Side-chain replacements in a minibinder against a nucleotidyltransferase substrate binding protein

The binder covers a mostly helical surface of its target, a nucleotidyltransferase substrate binding protein from Eubacteriales. This surface mixes exposed aromatic and aliphatic side chains with charged ones. The binder is a 64-residue minibinder with three helices.

Target sequence: MLQKIEHYISALAQLEQAVAIYQKSQQDALYRDGLIQRFEFTVELAWKSIKEYLEDQGSTTPIATPRAVLKEAFAAGVIQDAEEWNKIITARNITSHVYDEKTAEDVAAQICNDFLPLLKALGKFYCD

Starting binder sequence: MSRYLLILRKGFKELVAEYKPDFEFDEDLSAADFYDKIIDNDENVELVFKIFDYLFEKIKELKQ

The two are predicted to dock like this:
């Protein structure tokens, strides 16, 4: 298994734990912000592990951005919903400018309800 | 304000600098750029998982 794929699977496991503790904490702000931090790292590993996978599969296209990697991943069947993955990238970009509690709450809800299933599907793709 | 996120990011960078003093980074890097720089080296990624565990335990202590 490629090294960034192994790291992605480990980051995903930590993110799952962070989601569980955040939800059990009744949306505590400190656990929320810890969850967002883990999400940010997991997302970077997601697109970088996909890039490594595609290069290992013979891709010769220079891929320099997360969205370009995701476009090729969709074309290659690595991911199934490019629009939802683009929302993950948008949320990651939003977290760079999160200065109010409402925005942090909204992003955390998206992570738990909308993004985690997609991130888990990528993990499953790597292990099938 | 999402102030805990800023504190967690700062604490994360400080622990990386402590454990990898040769890892050079601009303190003004965004979180994404900082993580991208870390991910380029597998040893740094494994350190990150240990740092996340440490910070998570410290969060739990603060909530006592």
């Amino acid at each position: 298994m490629l090294q960034k794929i192994e790291h992605y699977i480990s980051a995903l496991a930590q993110l799952e734990q962070a989601v569980a503790i955040y939800q059990k904490s009744q949306q505590d702000a400190l656990y929320r912000d810890g969850l967002i931090q883990r999400f940010e790292f997991t997302v970077e590993l997601a697109w970088k592990s996909i890039k490594e996978y595609l290069e290992d599969q013979g891709s010769t296209t220079p891929i320099a951005t997360p969205r370009a990697v995701l476009k090729e991943a969709f074309a290659a069947g690595v991911i199934q919903d490019a629009e939802e993955w683009n929302k993950i990238i948008t949320a990651r970009n939003i977290t760079s400018h999160v200065y109010d509690e409402k925005t942090a709450e909204d992003v955390a809800a998206q992570i738990c309800n909308d993004f985690l299933p997609l991130l888990k599907a990528l993990g499953k793709f790597y292990c099938d | 304000m999402s102030r805990y996120l800023l504190i967690l990011r700062k604490g994360f960078k400080e622990l990386v600098a402590e454990y990898k003093p040769d890892f050079e980074f601009d303190e003004d890097l965004s979180a994404a750029d900082f993580y991208d720089k870390i991910i380029d080296n597998d040893e740094n990624v494994e350190l990150v998982f240990k740092i996340f565990d440490y910070l998570f335990e410290k969060i739990k202590e603060l909530k006592q």

All structures and outcomes here come from a computational model, so they are plausible predictions that no measurement has confirmed. Each round is compared with the parent, the best design up to that point.

Round 1 tests D36N, which leaves predicted binding about the same. D36, in the binder's second helix, sits near the like-charged target E44. Asparagine removes that repulsion and hydrogen-bonds to E44, but the tidier chemistry brings no evident benefit, and the parent stays.

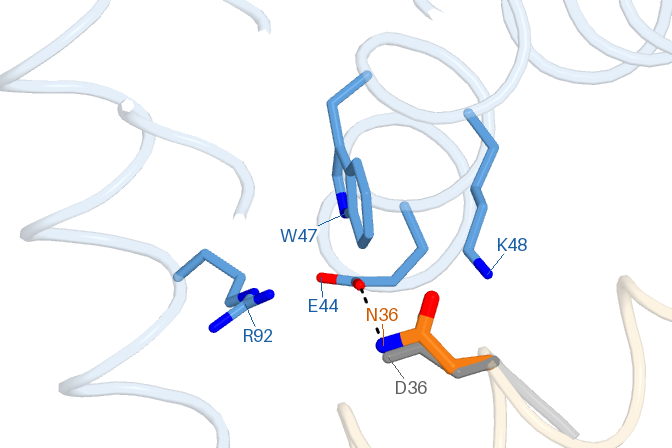
D36N near target E44, K48 and R92, with the old side chain in gray, the new one in orange and target residues in blue. In every panel, a dashed line is a polar contact in that particular model; the text goes by what most predictions agree on, which may be fewer bonds.

In round 2, S2D+F12W+I39L weakens predicted binding and is dropped. S2, in the binder's N-terminal loop, hydrogen-bonds to target D33, whereas aspartate makes no steady contact, perhaps because the two acids repel. Binder position 12 only grazes target Q37 with either ring. In the second helix, I39 lies against target K4, F41, E44, L45 and K48, and leucine loses both lysines. Binder Y4 also loses contacts, so the cost may have several sources.

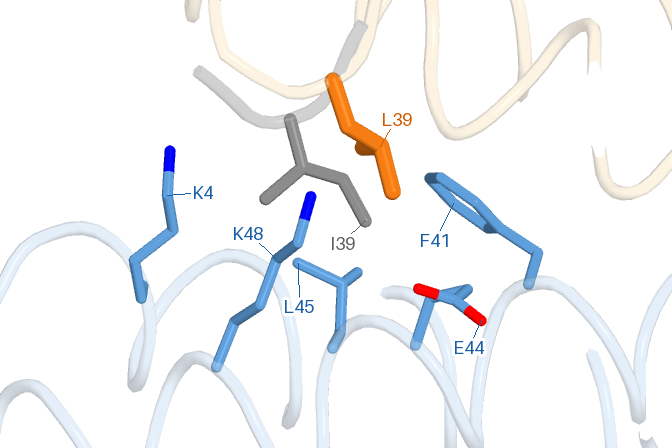
I39L beside target K4, F41, E44, L45 and K48.

With I39Y+F52S+D53H in round 3, the binder is far less likely to bind, by the model, and the parent is retained. No reliable bound structure emerges, so only the old contacts offer clues. Tyrosine may crowd the site that I39 fills. In the third helix, serine removes the F52 ring that rests on target Q37, R38 and F41, and histidine displaces the aspartate that hydrogen-bonds to target Q14. Their effects cannot be separated.

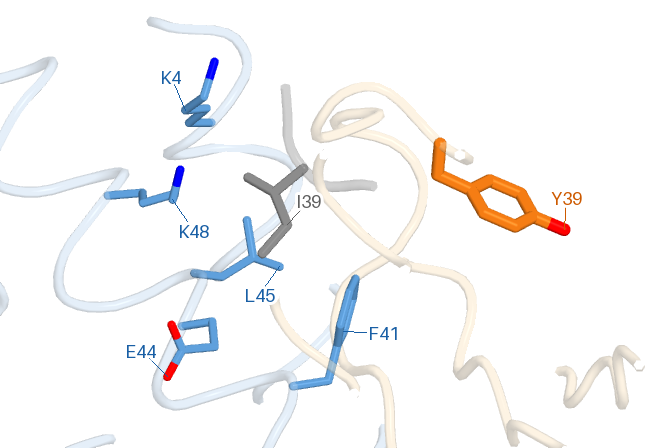
I39Y, with the variant laid onto the parent's pose, among target K4, F41, E44, L45 and K48.

Round 4 makes the single replacement F56L, and the predicted effect is positive. In the binder's third helix, phenylalanine contacts target I21 and R38, while leucine keeps I21 and reaches Q17 and Y31 instead. A smaller side chain that is still hydrophobic may settle more easily here. The gain comes despite the loss of a salt bridge from binder D40 to target K48, and this design becomes the parent.

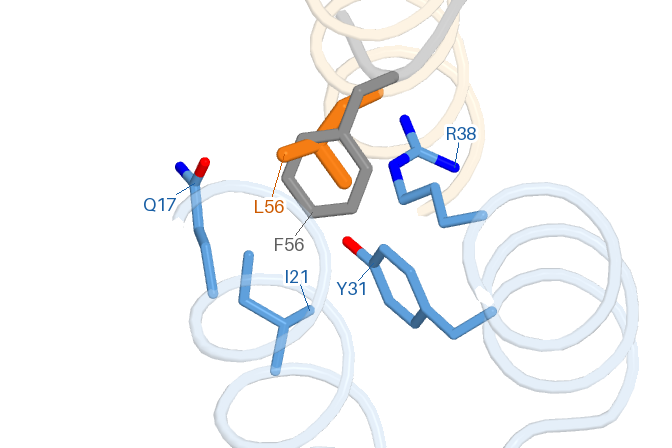
F56L with target Q17, I21, Y31 and R38.

Predicted binding is weaker for I39V+E46D+K63H in round 5, so none of these is kept. The shorter valine loses target E44 but touches K48. In the third helix, aspartate loses the hydrogen bond from E46 to target H7. Histidine gives up all the steady contacts of K63, both its salt bridge to target D28 and its packing against L30 and Y31. Reduced reach and the lost positive charge are plausible contributors.

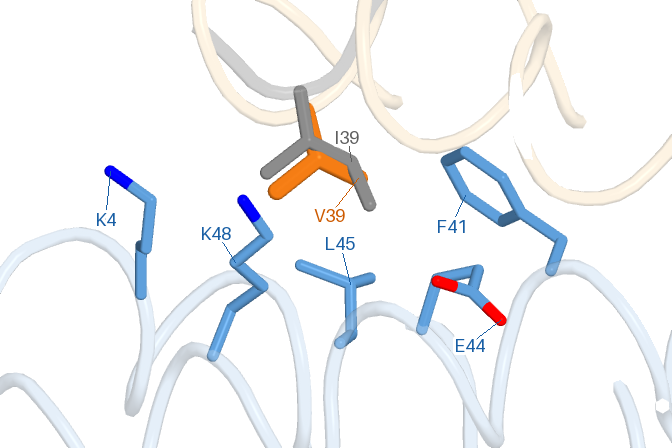
I39V next to target K4, F41, E44, L45 and K48.

Round 6 combines L8M+A32K+V48E, with a strongly negative predicted effect. Methionine in the binder's first helix contacts target Q37 in place of L30 and D33. Lysine at binder position 32 brings a positive charge close to target R92. Glutamate at position 48 gains polar bonds to target Q37 and R38, but puts a charge against F41, where valine offers a nonpolar surface. The binder's N-terminus also loses contacts. The new bonds apparently cannot offset these changes, and the parent stands.

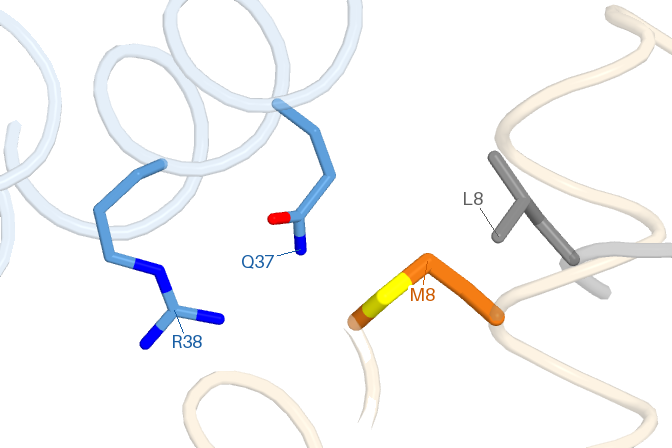
L8M near target Q37 and R38, with the old binder laid onto the new pose.

K60N, in round 7, has a neutral predicted effect and is not adopted. Near the end of the binder's third helix, lysine lies against target Y31 and asparagine hydrogen-bonds to it. Either kind of contact seems adequate.

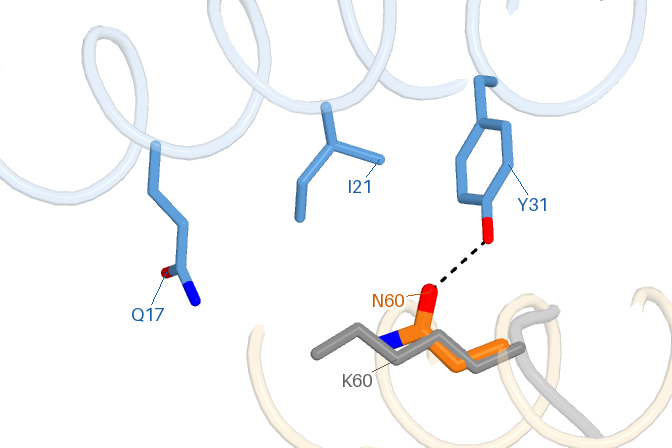
K60N with target Q17, I21 and Y31.

Round 8 tries R3K, and predicted binding hardly moves. In the binder's N-terminal loop, lysine keeps the backbone hydrogen bond to target E101 but loses arginine's salt bridge to it. That bridge appears to contribute little, and the parent is unchanged.

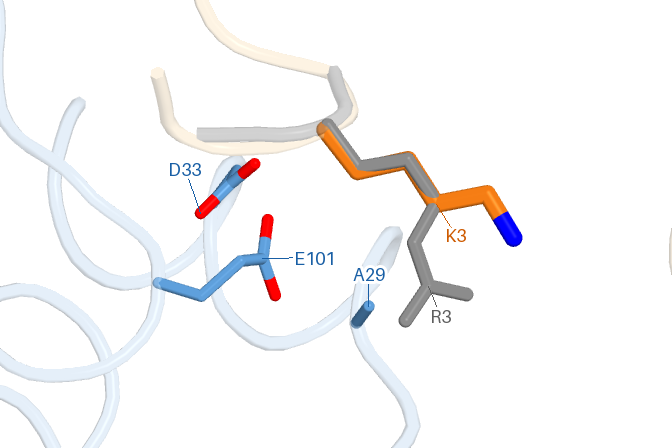
R3K near target A29, D33 and E101.

After S2M+R3K+A31P in round 9, the binder is about as likely to bind as the parent, by the model, and does not replace it. Methionine trades the hydrogen bonds of S2 with target R32, D33 and Y99 for packing along V98, Y99 and D100. K3 only brushes target E101. Proline, which has no backbone NH to donate, loses the hydrogen bonds between A31 in the second helix and target S96. Binder L5 finds new packing, so gains and losses may cancel.

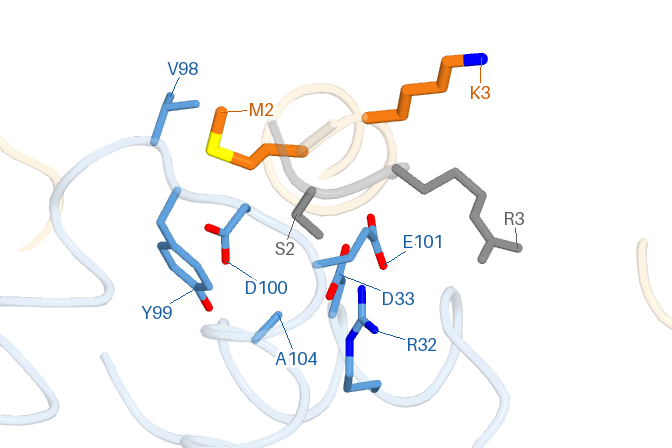
S2M+R3K beside target R32, D33, V98, Y99, D100 and E101.

Round 10 introduces A32I, and predicted binding is stronger. In the binder's second helix, alanine touches target R92 and makes a backbone hydrogen bond to S96. Isoleucine lacks that bond but spreads across E40, E44 and R92. These charged residues have nonpolar stems, which a larger uncharged side chain can plausibly cover without the repulsion lysine meets here. Binder Y35 also gains a hydrogen bond to target Q37. The replacement is carried forward.

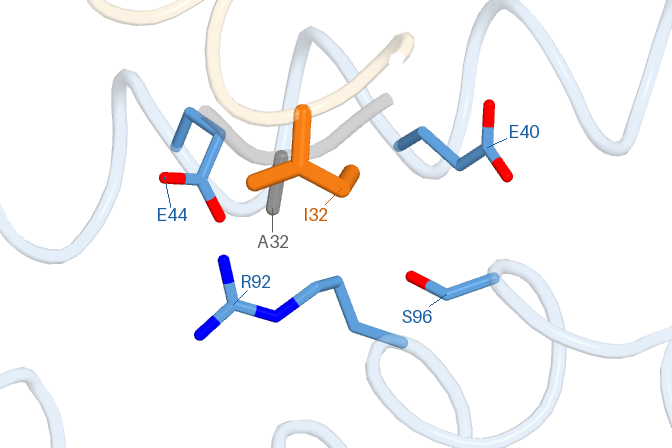
A32I among target E40, E44, R92 and S96.

Round 11 repeats R3K on this new parent, with no appreciable change in predicted binding. Here arginine only skims target D33 and E101, while lysine makes a backbone hydrogen bond to E101. The two basic residues again look interchangeable, and R3 remains.

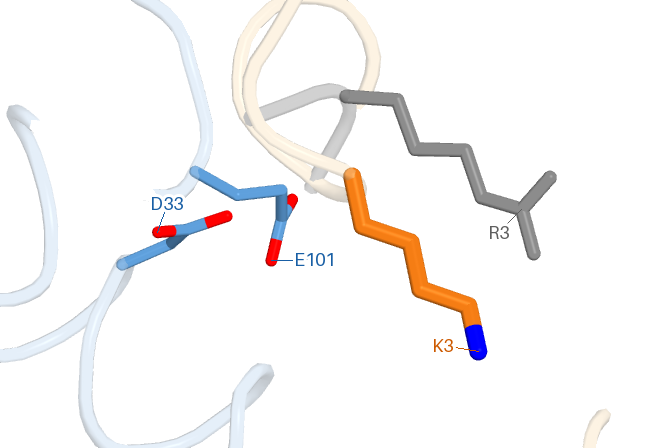
R3K with target D33 and E101.

L8R+F49Y+L56S makes predicted binding much weaker in round 12 and is discarded. Arginine leaves the leucine's site on target L30 and D33 for a salt bridge with E40. Tyrosine, in the third helix, keeps target Q14 and F41 and hydrogen-bonds to the A11 backbone, but no longer packs against H7, S10 or A11. Serine gives up the contacts of L56 with target Q17, I21 and Y31. The whole binder shifts, possibly because two hydrophobic supports become polar at once.

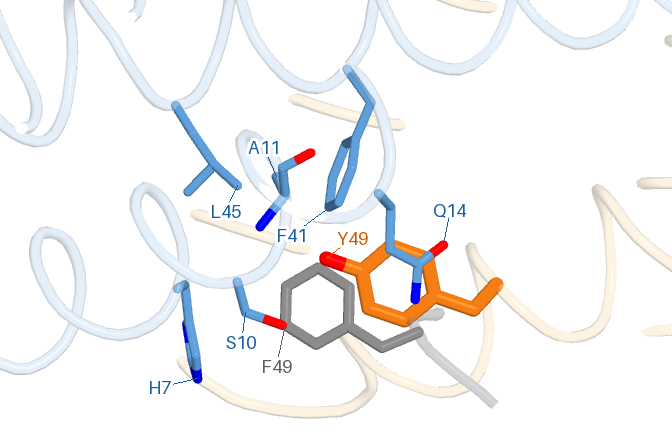
F49Y with target H7, S10, A11, Q14, F41 and L45.

For Y54K+K58M+K63R in round 13, the predicted effect is positive, and all three pass into the parent. They lie in the binder's third helix, where positions 54 and 58 have no steady target contact before or after. R63 preserves the salt bridge to target D28 and the packing on L30, but loses Y31. These contacts do not explain the gain. Arginine may pair better with D28, or the other replacements may help the helix itself, but none is tested alone.

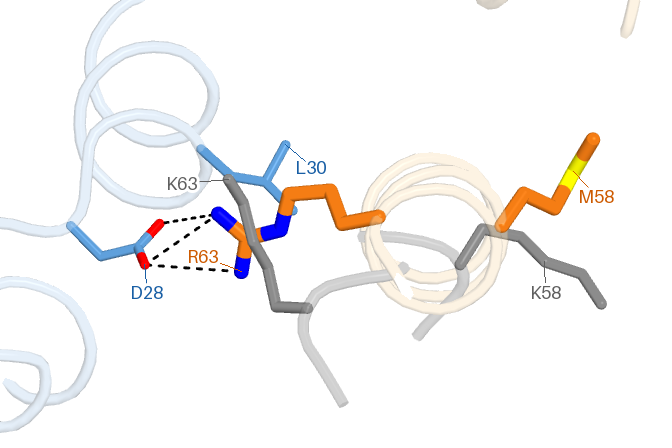
K63R and K58M, with target D28 and L30 drawn and the old binder laid onto the new pose.

In round 14, F49Q leaves predicted binding essentially level and is set aside. Glutamine loses the ring's contacts with target S10 and F41, keeps A11 and Q14, and adds a hydrogen bond to R38. This binder position evidently need not be aromatic, perhaps because the new bond makes up for the lost packing.

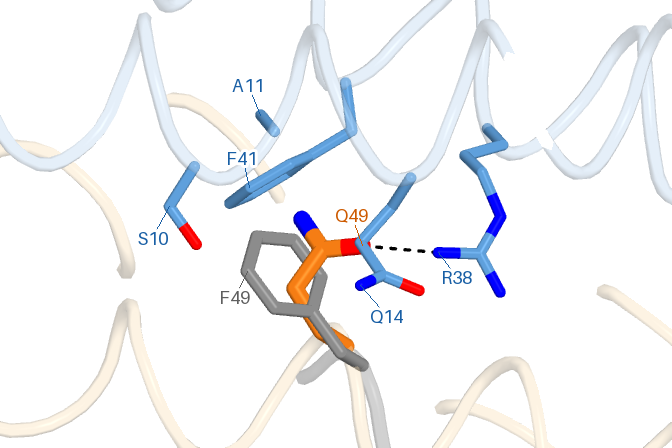
F49Q beside target S10, A11, Q14, R38 and F41.

The predicted effect of E43D in round 15 is negligible. E43, in the loop before the binder's third helix, makes a backbone hydrogen bond to target H7, and aspartate has no steady contact. The bond seems dispensable, though the parent keeps E43.

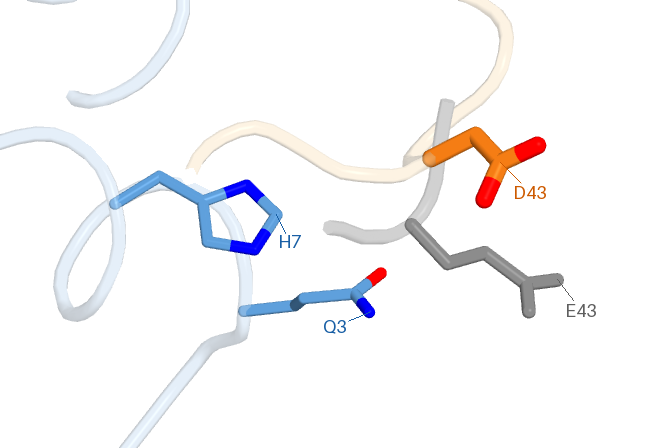
E43D near target Q3 and H7.

Round 16 makes L5M, and the binder is no more or less likely to bind, by the model. At the start of the first helix, methionine keeps leucine's contact with target Y99, loses V98 and gains a backbone hydrogen bond to D33. The exchange looks even, and L5 stays.

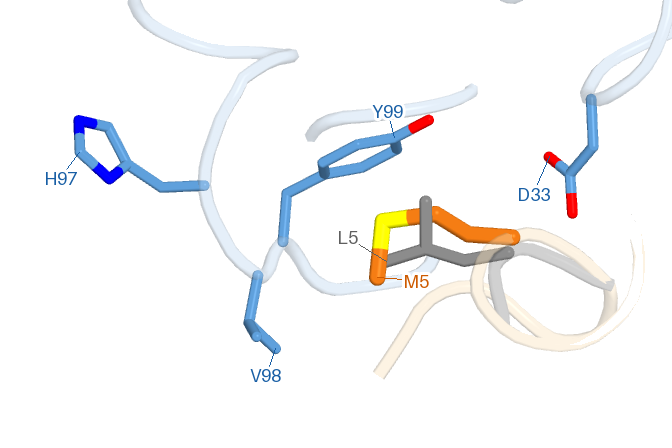
L5M with target D33, H97, V98 and Y99.

V45I in round 17 gives much the same predicted binding, so it is not taken up. Both side chains rest on target H7 and F41 from the binder's third helix. The extra carbon seems to fit without finding a new partner.

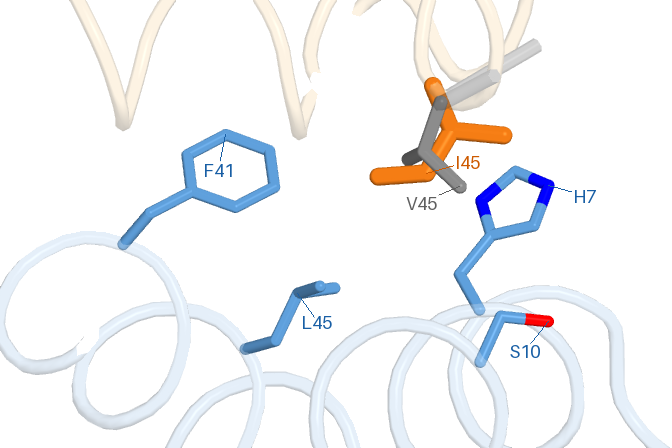
V45I next to target H7, S10, F41 and L45.

In round 18, L5I+L8Q+I39V has a large negative predicted effect and is rejected. Isoleucine at binder position 5 keeps target Y99 and trades V98 for D33. Glutamine loses the backbone hydrogen bond of L8 to target Q37, although it gains contacts with L30 and G34. Valine no longer reaches target K4 or E44, and binder R3 loses its hold on target E101. Positions 8 and 39 recur in unfavorable combinations, which suggests sensitivity without establishing it for either.

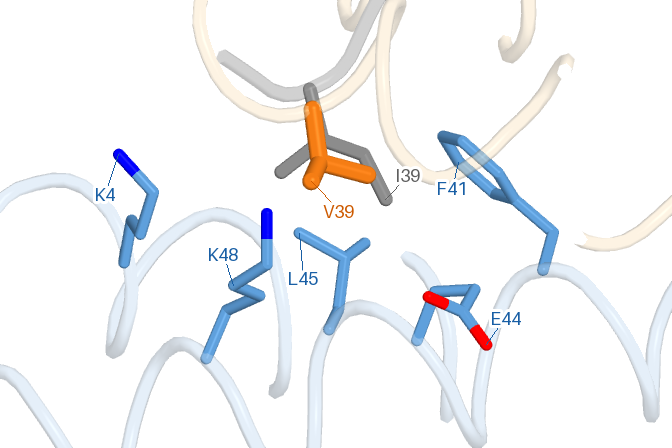
I39V with target K4, F41, E44, L45 and K48.

The best design overall comes from round 13 and carries A32I+Y54K+F56L+K58M+K63R. Its modelled interface is confident, and it is far more likely to bind than the starting design, by the model.

Best binder sequence: MSRYLLILRKGFKELVAEYKPDFEFDEDLSAIDFYDKIIDNDENVELVFKIFDKLLEMIKELRQ

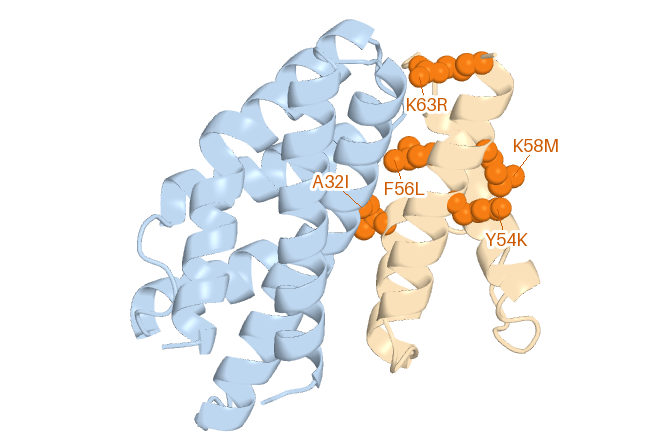
The final complex, with the target in pale blue, the binder in pale orange and side chains that differ from the start as orange spheres.

The predictions favor a binder that surrounds target F41 with hydrophobic and aromatic side chains, here Y35, I39, V45, V48 and F52. The clearest preferences, each shown by a single replacement, are isoleucine over alanine at binder position 32, against target E40, E44 and R92, and leucine over phenylalanine at position 56, near target Y31. Evidence from combined replacements also favors keeping L8 against target D33, keeping I39, and placing a long basic residue at position 63 opposite target D28. Binder positions 3, 5, 36, 43, 45, 49 and 60 tolerate the single replacements tried. The changes to avoid, though seen only in combinations, are a positive charge facing target R92, polar or charged replacements for binder L8, V48, F52 or L56, and hydrogen bonds or salt bridges gained by giving up this central hydrophobic packing.